# Side-chain substitutions in an antibody Fv directed at a ribonuclease P protein

A surface rich in arginine and lysine poses an awkward chemical problem: its long, flexible, charged side chains are well solvated, and a binder must replace whatever water it strips from them. The site considered here, on the ribonuclease P protein component from Nitrosomonadales, combines such residues with a hydrophobic helical patch, exposed backbone and neighbouring acidic groups. All structures and binding effects described are computational predictions, with no experimental measurement behind them.

The target sequence is: MVQTFPRRYRISRREGFSQILKTRAQTTSWFAIHWEDGKAGHARLGVTVSKRVVPTAVGRNRIKRLIREQFRAISRHGLSRDIVVRLRKQPGKTERLEAGKVLTDAFKRILAVNE

The starting antibody Fv is: VH: QVQLPESGPRLVKPSETLSLTCSVSGESDPEIDYWITWIRQHPGKGLEWIGNILPDGLTFYSPSLKTRLTISIDTSKNQFYLRLNSATAADTAVYYCAREEIPNGNRKPGNPIFYVWGQGTTVTVSS VL: DIVMTQSPLSLPVTPGEPASISCRSSQSLLTSSGKNGLDWYLQKPGQSPQLLIYLASKRFSGVPDRFSGSGSGTYFTLKISRVEAEDVGVYYCMQFMQLPFTFGQGTKVEIK

Co-folded model of the target and the binder:
Amino acid sequence: MVQTFPRRYRISRREGFSQILKTRAQTTSWFAIHWEDGKAGHARLGVTVSKRVVPTAVGRNRIKRLIREQFRAISRHGLSRDIVVRLRKQPGKTERLEAGKVLTDAFKRILAVNE
Amino acid sequence: QVQLPESGPRLVKPSETLSLTCSVSGESDPEIDYWITWIRQHPGKGLEWIGNILPDGLTFYSPSLKTRLTISIDTSKNQFYLRLNSATAADTAVYYCAREEIPNGNRKPGNPIFYVWGQGTTVTVSS
Amino acid sequence: DIVMTQSPLSLPVTPGEPASISCRSSQSLLTSSGKNGLDWYLQKPGQSPQLLIYLASKRFSGVPDRFSGSGSGTYFTLKISRVEAEDVGVYYCMQFMQLPFTFGQGTKVEIK
Repeated sequence: MVQTFPRRYRISRREGFSQILKTRAQTTSWFAIHWEDGKAGHARLGVTVSKRVVPTAVGRNRIKRLIREQFRAISRHGLSRDIVVRLRKQPGKTERLEAGKVLTDAFKRILAVNE
Repeated sequence: QVQLPESGPRLVKPSETLSLTCSVSGESDPEIDYWITWIRQHPGKGLEWIGNILPDGLTFYSPSLKTRLTISIDTSKNQFYLRLNSATAADTAVYYCAREEIPNGNRKPGNPIFYVWGQGTTVTVSS
Repeated sequence: DIVMTQSPLSLPVTPGEPASISCRSSQSLLTSSGKNGLDWYLQKPGQSPQLLIYLASKRFSGVPDRFSGSGSGTYFTLKISRVEAEDVGVYYCMQFMQLPFTFGQGTKVEIK
């Protein structure tokens, strides 16, 4: 029923978002995905999409929503890790499905979700 | 071998904009992610973090400077910019840029975190 | 803001003897993964700062093994086991756990 992204699954910029961005990344052409072990007992997510990469606020919010939806589907079964996703390059309209697969596969690896 | 020369006017009049450029040269692999950080050192005093930027444009600013501060990038020139509006004498300092490479999990374990500082440029805000 | 407090602020040393610098943070720098978000820098006279120790205890590449860092949480120490003349300068701790990143006041190390 919950279509929102509850606050307990979020990493705020104030709470250590920037510190996680200094950590190891799994990097693709579209995404850089940073992570560290967490203490929350469940996975948490931060998402950043800069104006330089996606100029419109509507576009930025849409991409953030898609990333959050994919995270929520996977994170229920995964390790307690804090993950920050940066969009490095906007996927073209024809690339969105493949970018989604790349992101899903990365979440599975980082959260150690067995298929 | 990565070099980070800072450049810009040495003298800035009060109320004008302080503008500096950090030019990144040397090993410039576009797959390597890194922070460019601006730090300043007031005369006879310690270091103050100003802000930082990633190549994709994500920025963070010191709250005390945020209302006057813009940090930006020109990817075609591999140059990073600092703009501080409404300069005052309190902005007189040596300004450094520094590069910190982000470890990449797609590479072998043990890849070093590089932390290279530019030589610094002195900016004086005076009439 | 996290306040970083160094002690001492001035440290005259005799070459060959040990030296110790402390850094205290107003909040814990310990991450959930057990790492501490604290670096040590040295600024030699007339030079830019250089990284010595990262994550509280790890020596940066090329840093002599006479330098060591320790501590966790809110209290950290940089030690020099045998001070050399080239070690003079100002030492800074810096936290990167929380924005804004903040430095200690500096410890000026000088030869007596």

Numbering is sequential along each chain. Binder residues are labelled heavy or light, and all others belong to the target. Each mutant is built on and compared with the reference, the best design so far, which is initially the starting Fv.

## Heavy Pro55Trp

Consider tryptophan in place of heavy Pro55, which is predicted to weaken binding. This CDR-H2 proline only grazes target Arg52, and the mutant cannot be docked with confidence. Proline may matter for the loop shape it imposes, or the indole may be too large.

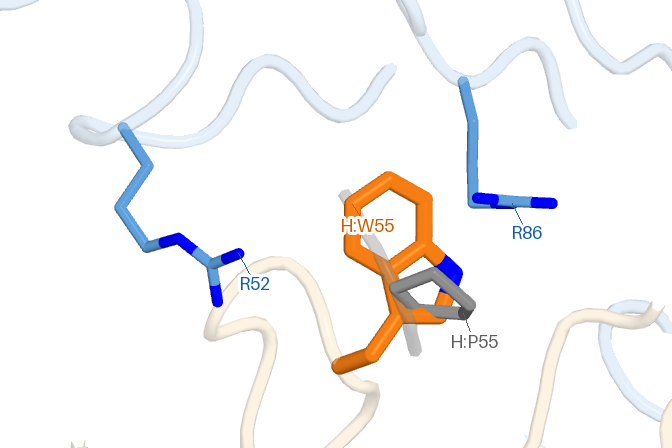
Tryptophan in place of heavy Pro55 near target Arg52 and Arg86, with the old side chain gray, the new one orange and target residues blue, as in all close-ups. In every panel, a dashed line is a polar contact in that particular model; the description keeps to bonds found in a majority of the models.

## Heavy Trp35Leu and light Lys35Arg

With leucine in place of heavy Trp35 and arginine in place of light Lys35, predicted target engagement is reduced. The tryptophan lies against Leu21 and Lys22 of the target helix, whereas the lysine scarcely reaches Glu36. No reliable complex emerges. Leucine probably covers less of the helix, although the two mutations cannot be separated.

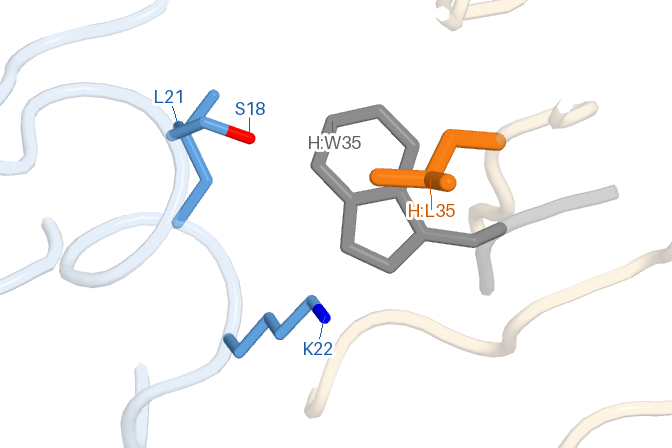
Leucine in place of heavy Trp35, with target Ser18, Leu21 and Lys22.

## Heavy Leu54Tyr

If tyrosine is introduced in place of heavy Leu54, looser binding is expected. The leucine rests on target Arg86, which also forms salt bridges with heavy Asp33 and Asp56. The mutant's placement is uncertain, but a rigid phenol could crowd this arrangement.

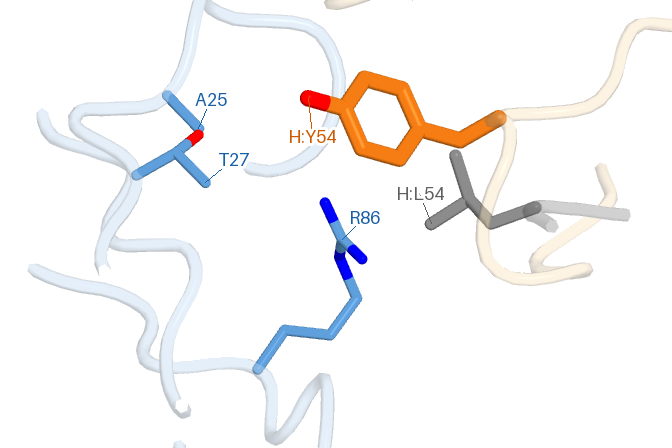
Tyrosine in place of heavy Leu54, with target Ala25, Thr27 and Arg86.

## Light Ser32Asn

The modelled interface with asparagine in place of light Ser32 is more stable. Both residues hydrogen-bond to the backbone of target Asp37 and pack against Lys39, while the serine's contact with Gly38 is lost. The longer amide may offer better bonding geometry, but the contacts do not explain the gain. This mutant becomes the reference.

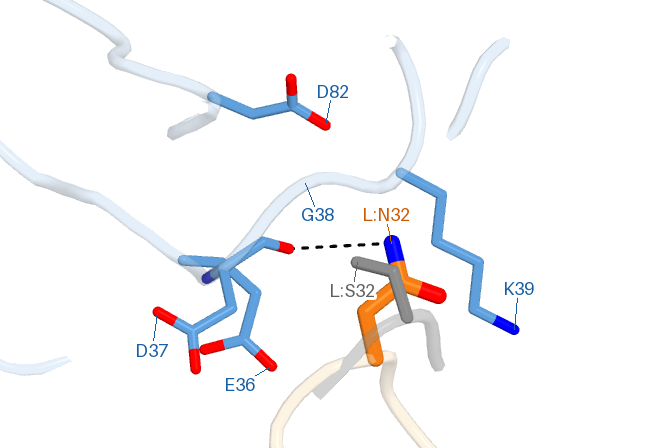
Asparagine in place of light Ser32, with target Glu36, Asp37, Gly38 and Lys39.

## Heavy Glu31Arg and light Phe96Met

Relative to the reference, arginine in place of heavy Glu31 with methionine in place of light Phe96 is predicted to disfavor complex formation strongly. The glutamate holds target Arg88 through a salt bridge and a backbone hydrogen bond, and the phenylalanine lies on Lys22. The mutant has no dependable binding mode. Charge reversal beside Arg88 is a likely cause, though loss of the ring may contribute.

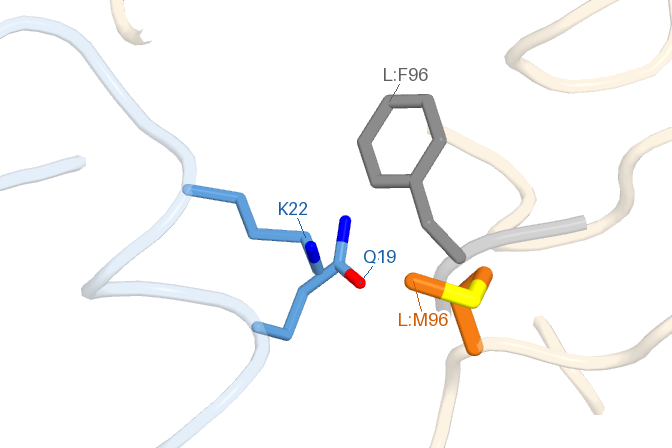
Methionine in place of light Phe96, with target Gln19 and Lys22.

## Heavy Trp35Asp and light Ser33Lys

Aspartate in place of heavy Trp35, together with lysine in place of light Ser33, greatly weakens predicted binding. The mutations remove the indole covering target Leu21 and Lys22 and the hydroxyl bonded to Glu36. Although each new charge has an opposite charge nearby, no convincing complex forms. Both mutants lacking heavy Trp35 suggest a need for its broad surface, but neither isolates it.

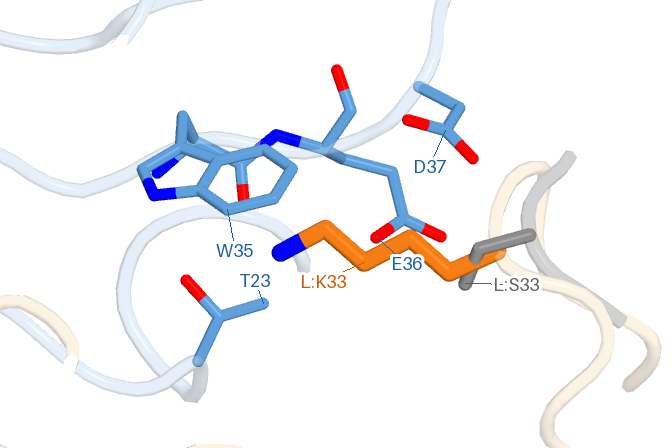
Lysine in place of light Ser33, laid onto the earlier design's pose, with target Thr23, Trp35, Glu36 and Asp37.

## Heavy Pro55Phe and Gly105Leu

With phenylalanine in place of heavy Pro55 and leucine in place of heavy Gly105, computed engagement falls sharply. The proline skims target Arg52, and the CDR-H3 glycine shares a main-chain hydrogen bond with Ala25. The new contacts cannot be established. Since an aromatic residue at heavy position 55 was already unfavorable alone, the leucine need not be responsible.

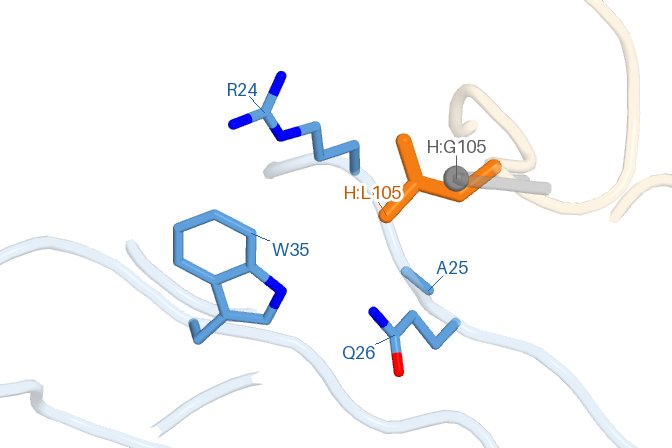
Leucine in place of heavy Gly105, with target Arg24, Ala25, Gln26 and Trp35.

## Heavy Leu54Tyr with light Asn32 present

If tyrosine is introduced in place of heavy Leu54 in the current reference, much looser binding is expected. Leucine's packing on target Arg86 again gives way to an uncertain complex. The repetition suggests a local mismatch that the light-chain asparagine does not offset.

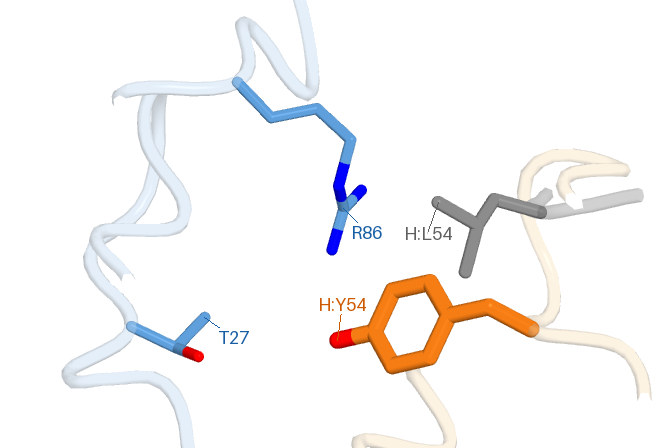
Tyrosine in place of heavy Leu54, with target Thr27 and Arg86.

## Heavy Leu58Ile and light Phe101Leu

The modelled interface with isoleucine in place of heavy Leu58 and leucine in place of light Phe101 is far less stable. In the reference, the heavy leucine brushes target Arg13, Leu21, Thr48, Ser50 and Arg86, and the phenylalanine grazes Lys22. Such slight contacts do not explain why the mutant lacks a reliable pose. Branching nearer the backbone might disturb CDR-H2.

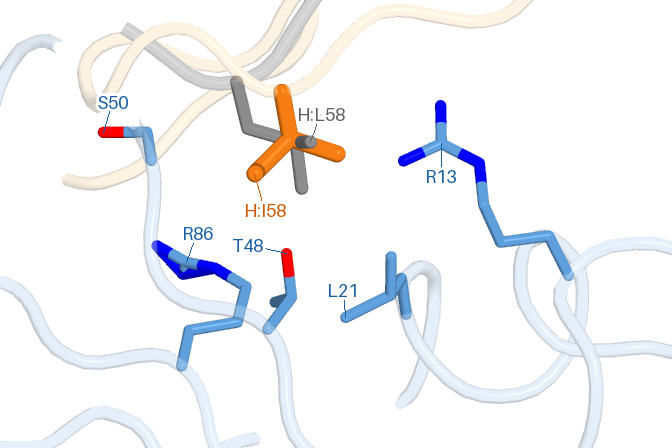
Isoleucine in place of heavy Leu58, with target Arg13, Leu21, Thr48, Ser50 and Arg86.

## Heavy Asp56Trp

Tryptophan in place of heavy Asp56 is predicted to disfavor complex formation strongly. The aspartate forms a salt bridge with target Arg86 and bonds to Ser50 through its backbone. The mutant is not confidently placed, plausibly because a bulky neutral ring deprives the arginine of a counter-charge.

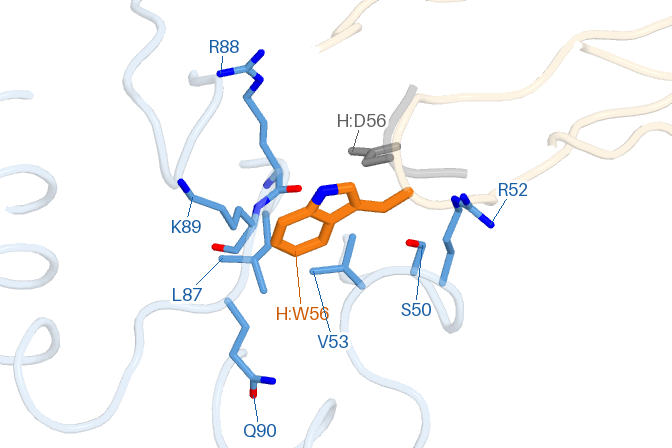
Tryptophan in place of heavy Asp56, laid onto the earlier design's pose, with target Ser50, Arg52, Leu87 and Arg88.

## Heavy Leu54Gly

Consider next glycine in place of heavy Leu54, which greatly weakens predicted binding. No side chain remains to support target Arg86, and no well-defined complex is obtained. With tyrosine also unfavorable, the position appears to need a medium-sized aliphatic group that fills the space without crowding it.

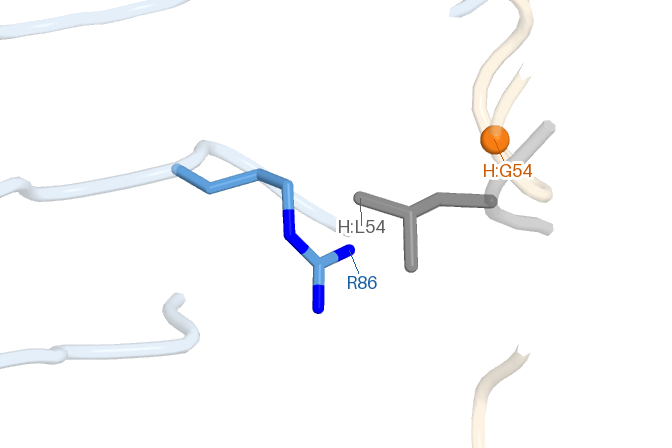
Glycine in place of heavy Leu54, with target Arg86.

## Heavy Gly105Val and light Phe101Leu

With valine in place of heavy Gly105 and leucine in place of light Phe101, predicted engagement is greatly improved. Valine retains the main-chain hydrogen bond with target Ala25 and adds packing against Arg24, Ala25, Gln26 and Trp35. The light leucine makes no persistent target contact, whereas phenylalanine grazed Lys22.

Filling the space beside the glycine is the likeliest source of the gain, although valine is not tested alone. The earlier leucine at heavy position 105 may have been too long, or masked by its partner mutation. Light Leu101 is evidently tolerable here, casting suspicion on heavy Ile58 in the earlier pair. Both mutations enter the reference.

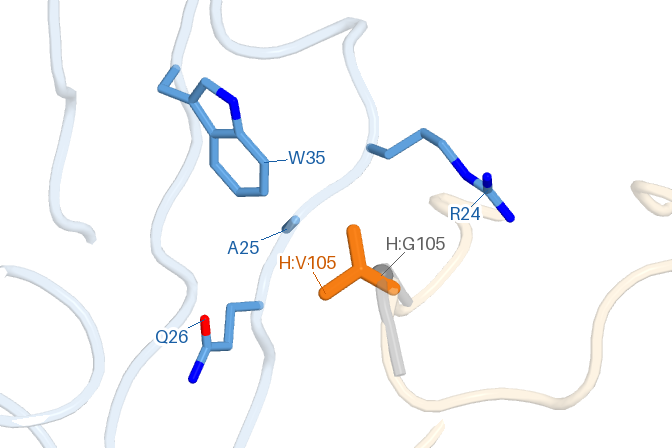
Valine in place of heavy Gly105, with target Arg24, Ala25, Gln26 and Trp35.

## Heavy Asp56Glu and Phe114Glu

If glutamates are introduced in place of heavy Asp56 and heavy Phe114, tighter binding is expected. Heavy Glu56 preserves the bond to target Ser50 and the salt bridge with Arg86, and now also packs against that arginine. Heavy position 114 has no lasting target contact before or after. Elsewhere, heavy Pro30 loses its backbone bond to Arg88, and heavy Ile102 leaves His34.

Unlike tryptophan, glutamate at heavy position 56 adds contact while keeping the charge, which may explain the gain. Added negative charge at heavy position 114 could also suit this basic target. Both are carried forward.

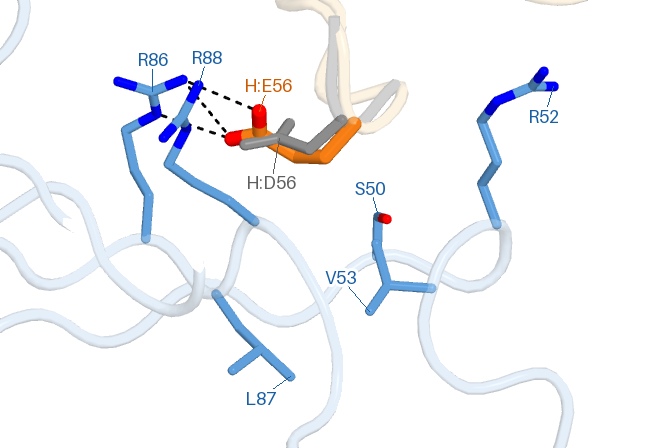
Glutamate in place of heavy Asp56, with target Ser50, Arg52, Arg86 and Arg88.

## Heavy Asp33Trp and Leu54Phe

The modelled interface with tryptophan in place of heavy Asp33 and phenylalanine in place of heavy Leu54 is far less stable. The aspartate pairs with target Arg86 and packs on Arg88, while the leucine supports Arg86. The mutant's orientation is unresolved. Lost charge, aromatic crowding or both could account for this.

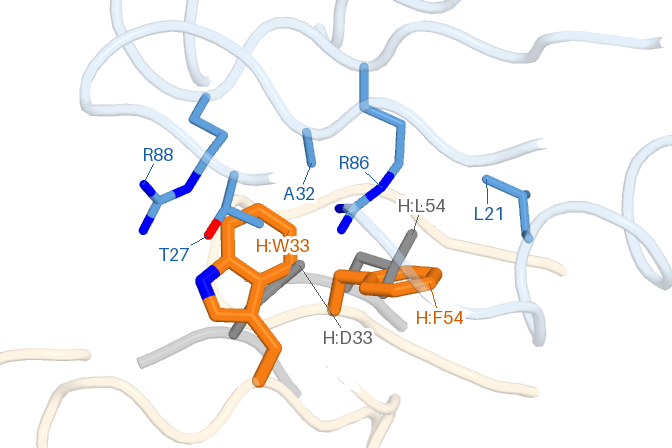
Tryptophan in place of heavy Asp33 and phenylalanine in place of heavy Leu54, with target Ala32, Arg86 and Arg88.

## Heavy Gly57Leu

Relative to the reference, leucine in place of heavy Gly57 is predicted to disfavor complex formation strongly. The glycine makes only glancing contact with target Arg52, yet the mutant yields no trustworthy pose. The CDR-H2 turn may require glycine's backbone freedom or lack room for a side chain.

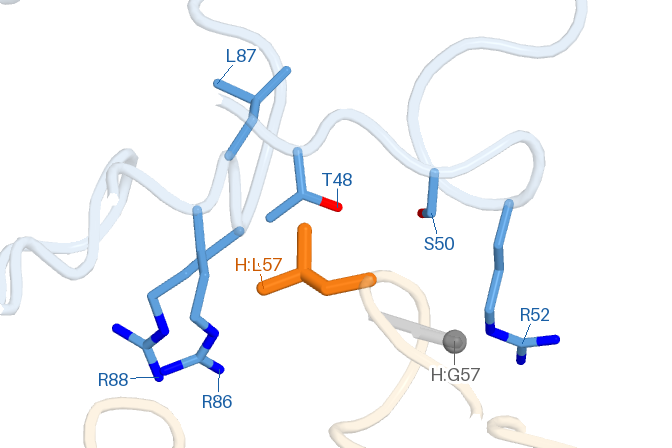
Leucine in place of heavy Gly57, laid onto the earlier design's pose, with target Thr48, Ser50, Arg52 and Arg86.

## Heavy Phe60Tyr and light Phe96Trp

Tyrosine in place of heavy Phe60, with tryptophan in place of light Phe96, leaves predicted binding essentially unchanged. The tyrosine keeps target Leu21 but exchanges Phe17 for Ser18, and the tryptophan packs on Lys22 as phenylalanine did. Heavy Trp35 gains a hydrogen bond to the Leu21 backbone. The helix seems to accept alternative aromatic rings, and the reference stands.

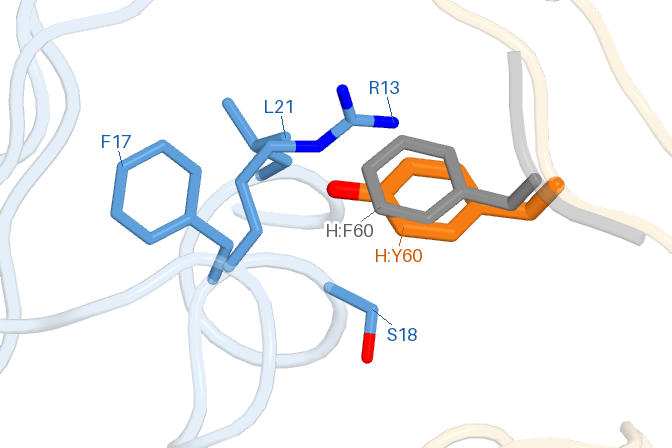
Tyrosine in place of heavy Phe60, with target Arg13, Phe17, Ser18 and Leu21.

## Light Leu30Val and Thr31Asp

With valine in place of light Leu30 and aspartate in place of light Thr31, computed engagement is reduced. Neither residue at light position 30 contacts the target steadily. The threonine's hydrogen bond to target Glu36 gives way to a close approach of like charges, and light Ser33 shifts its hydrogen bond from Glu36 to the Asp37 backbone. Repulsion is the probable cause, though the valine's effect is not separated.

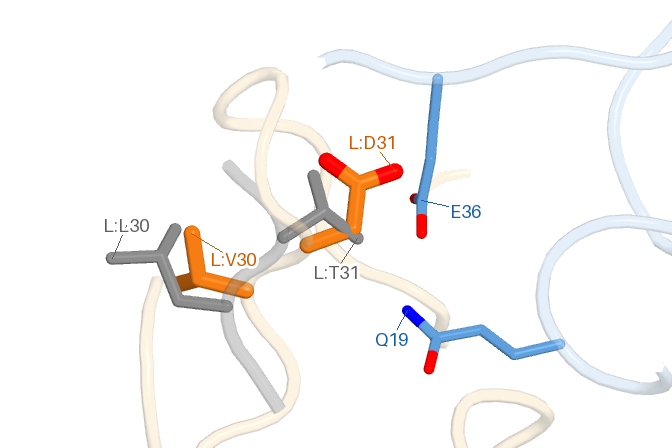
Aspartate in place of light Thr31 and valine in place of light Leu30, with target Gln19 and Glu36.

## The resulting design and the requirements of the site

The best design carries heavy Glu56, Val105 and Glu114 with light Asn32 and Leu101. It is predicted to bind far better than the starting Fv, with a confidently modelled interface.

Its sequence is: VH: QVQLPESGPRLVKPSETLSLTCSVSGESDPEIDYWITWIRQHPGKGLEWIGNILPEGLTFYSPSLKTRLTISIDTSKNQFYLRLNSATAADTAVYYCAREEIPNVNRKPGNPIEYVWGQGTTVTVSS VL: DIVMTQSPLSLPVTPGEPASISCRSSQSLLTNSGKNGLDWYLQKPGQSPQLLIYLASKRFSGVPDRFSGSGSGTYFTLKISRVEAEDVGVYYCMQFMQLPLTFGQGTKVEIK

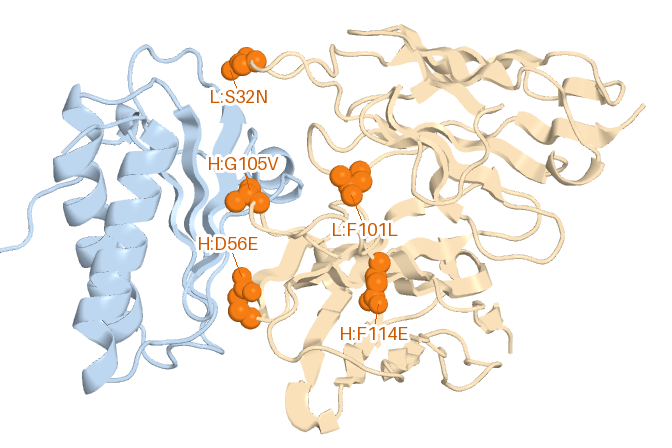
The final complex, with the target pale blue, the binder pale orange and side chains that differ from the start as orange spheres.

The predictions favor acidic residues at heavy positions 33 and 56 around target Arg86, with leucine at heavy position 54 for support and heavy Glu31 retained beside Arg88. On the helix, they favor aromatic residues at heavy positions 35 and 60 and light position 96, covering Phe17, Leu21 and Lys22, with heavy Glu100 as the lysine's counter-charge. At target Ala25, they favor main-chain pairing with heavy Pro103 and a compact hydrophobic residue, valine, at heavy position 105. Near target Glu36 and Asp37, they favor neutral hydrogen-bond donors at light positions 31 to 33.

The same predictions argue against bulky substitutions across heavy positions 54 to 57, against removing the side chain at heavy position 54, and, less conclusively, against altering heavy Leu58. Charge should be matched locally: even on this basic target, a carboxylate beside Glu36 appears as ill-advised as an arginine beside Arg88.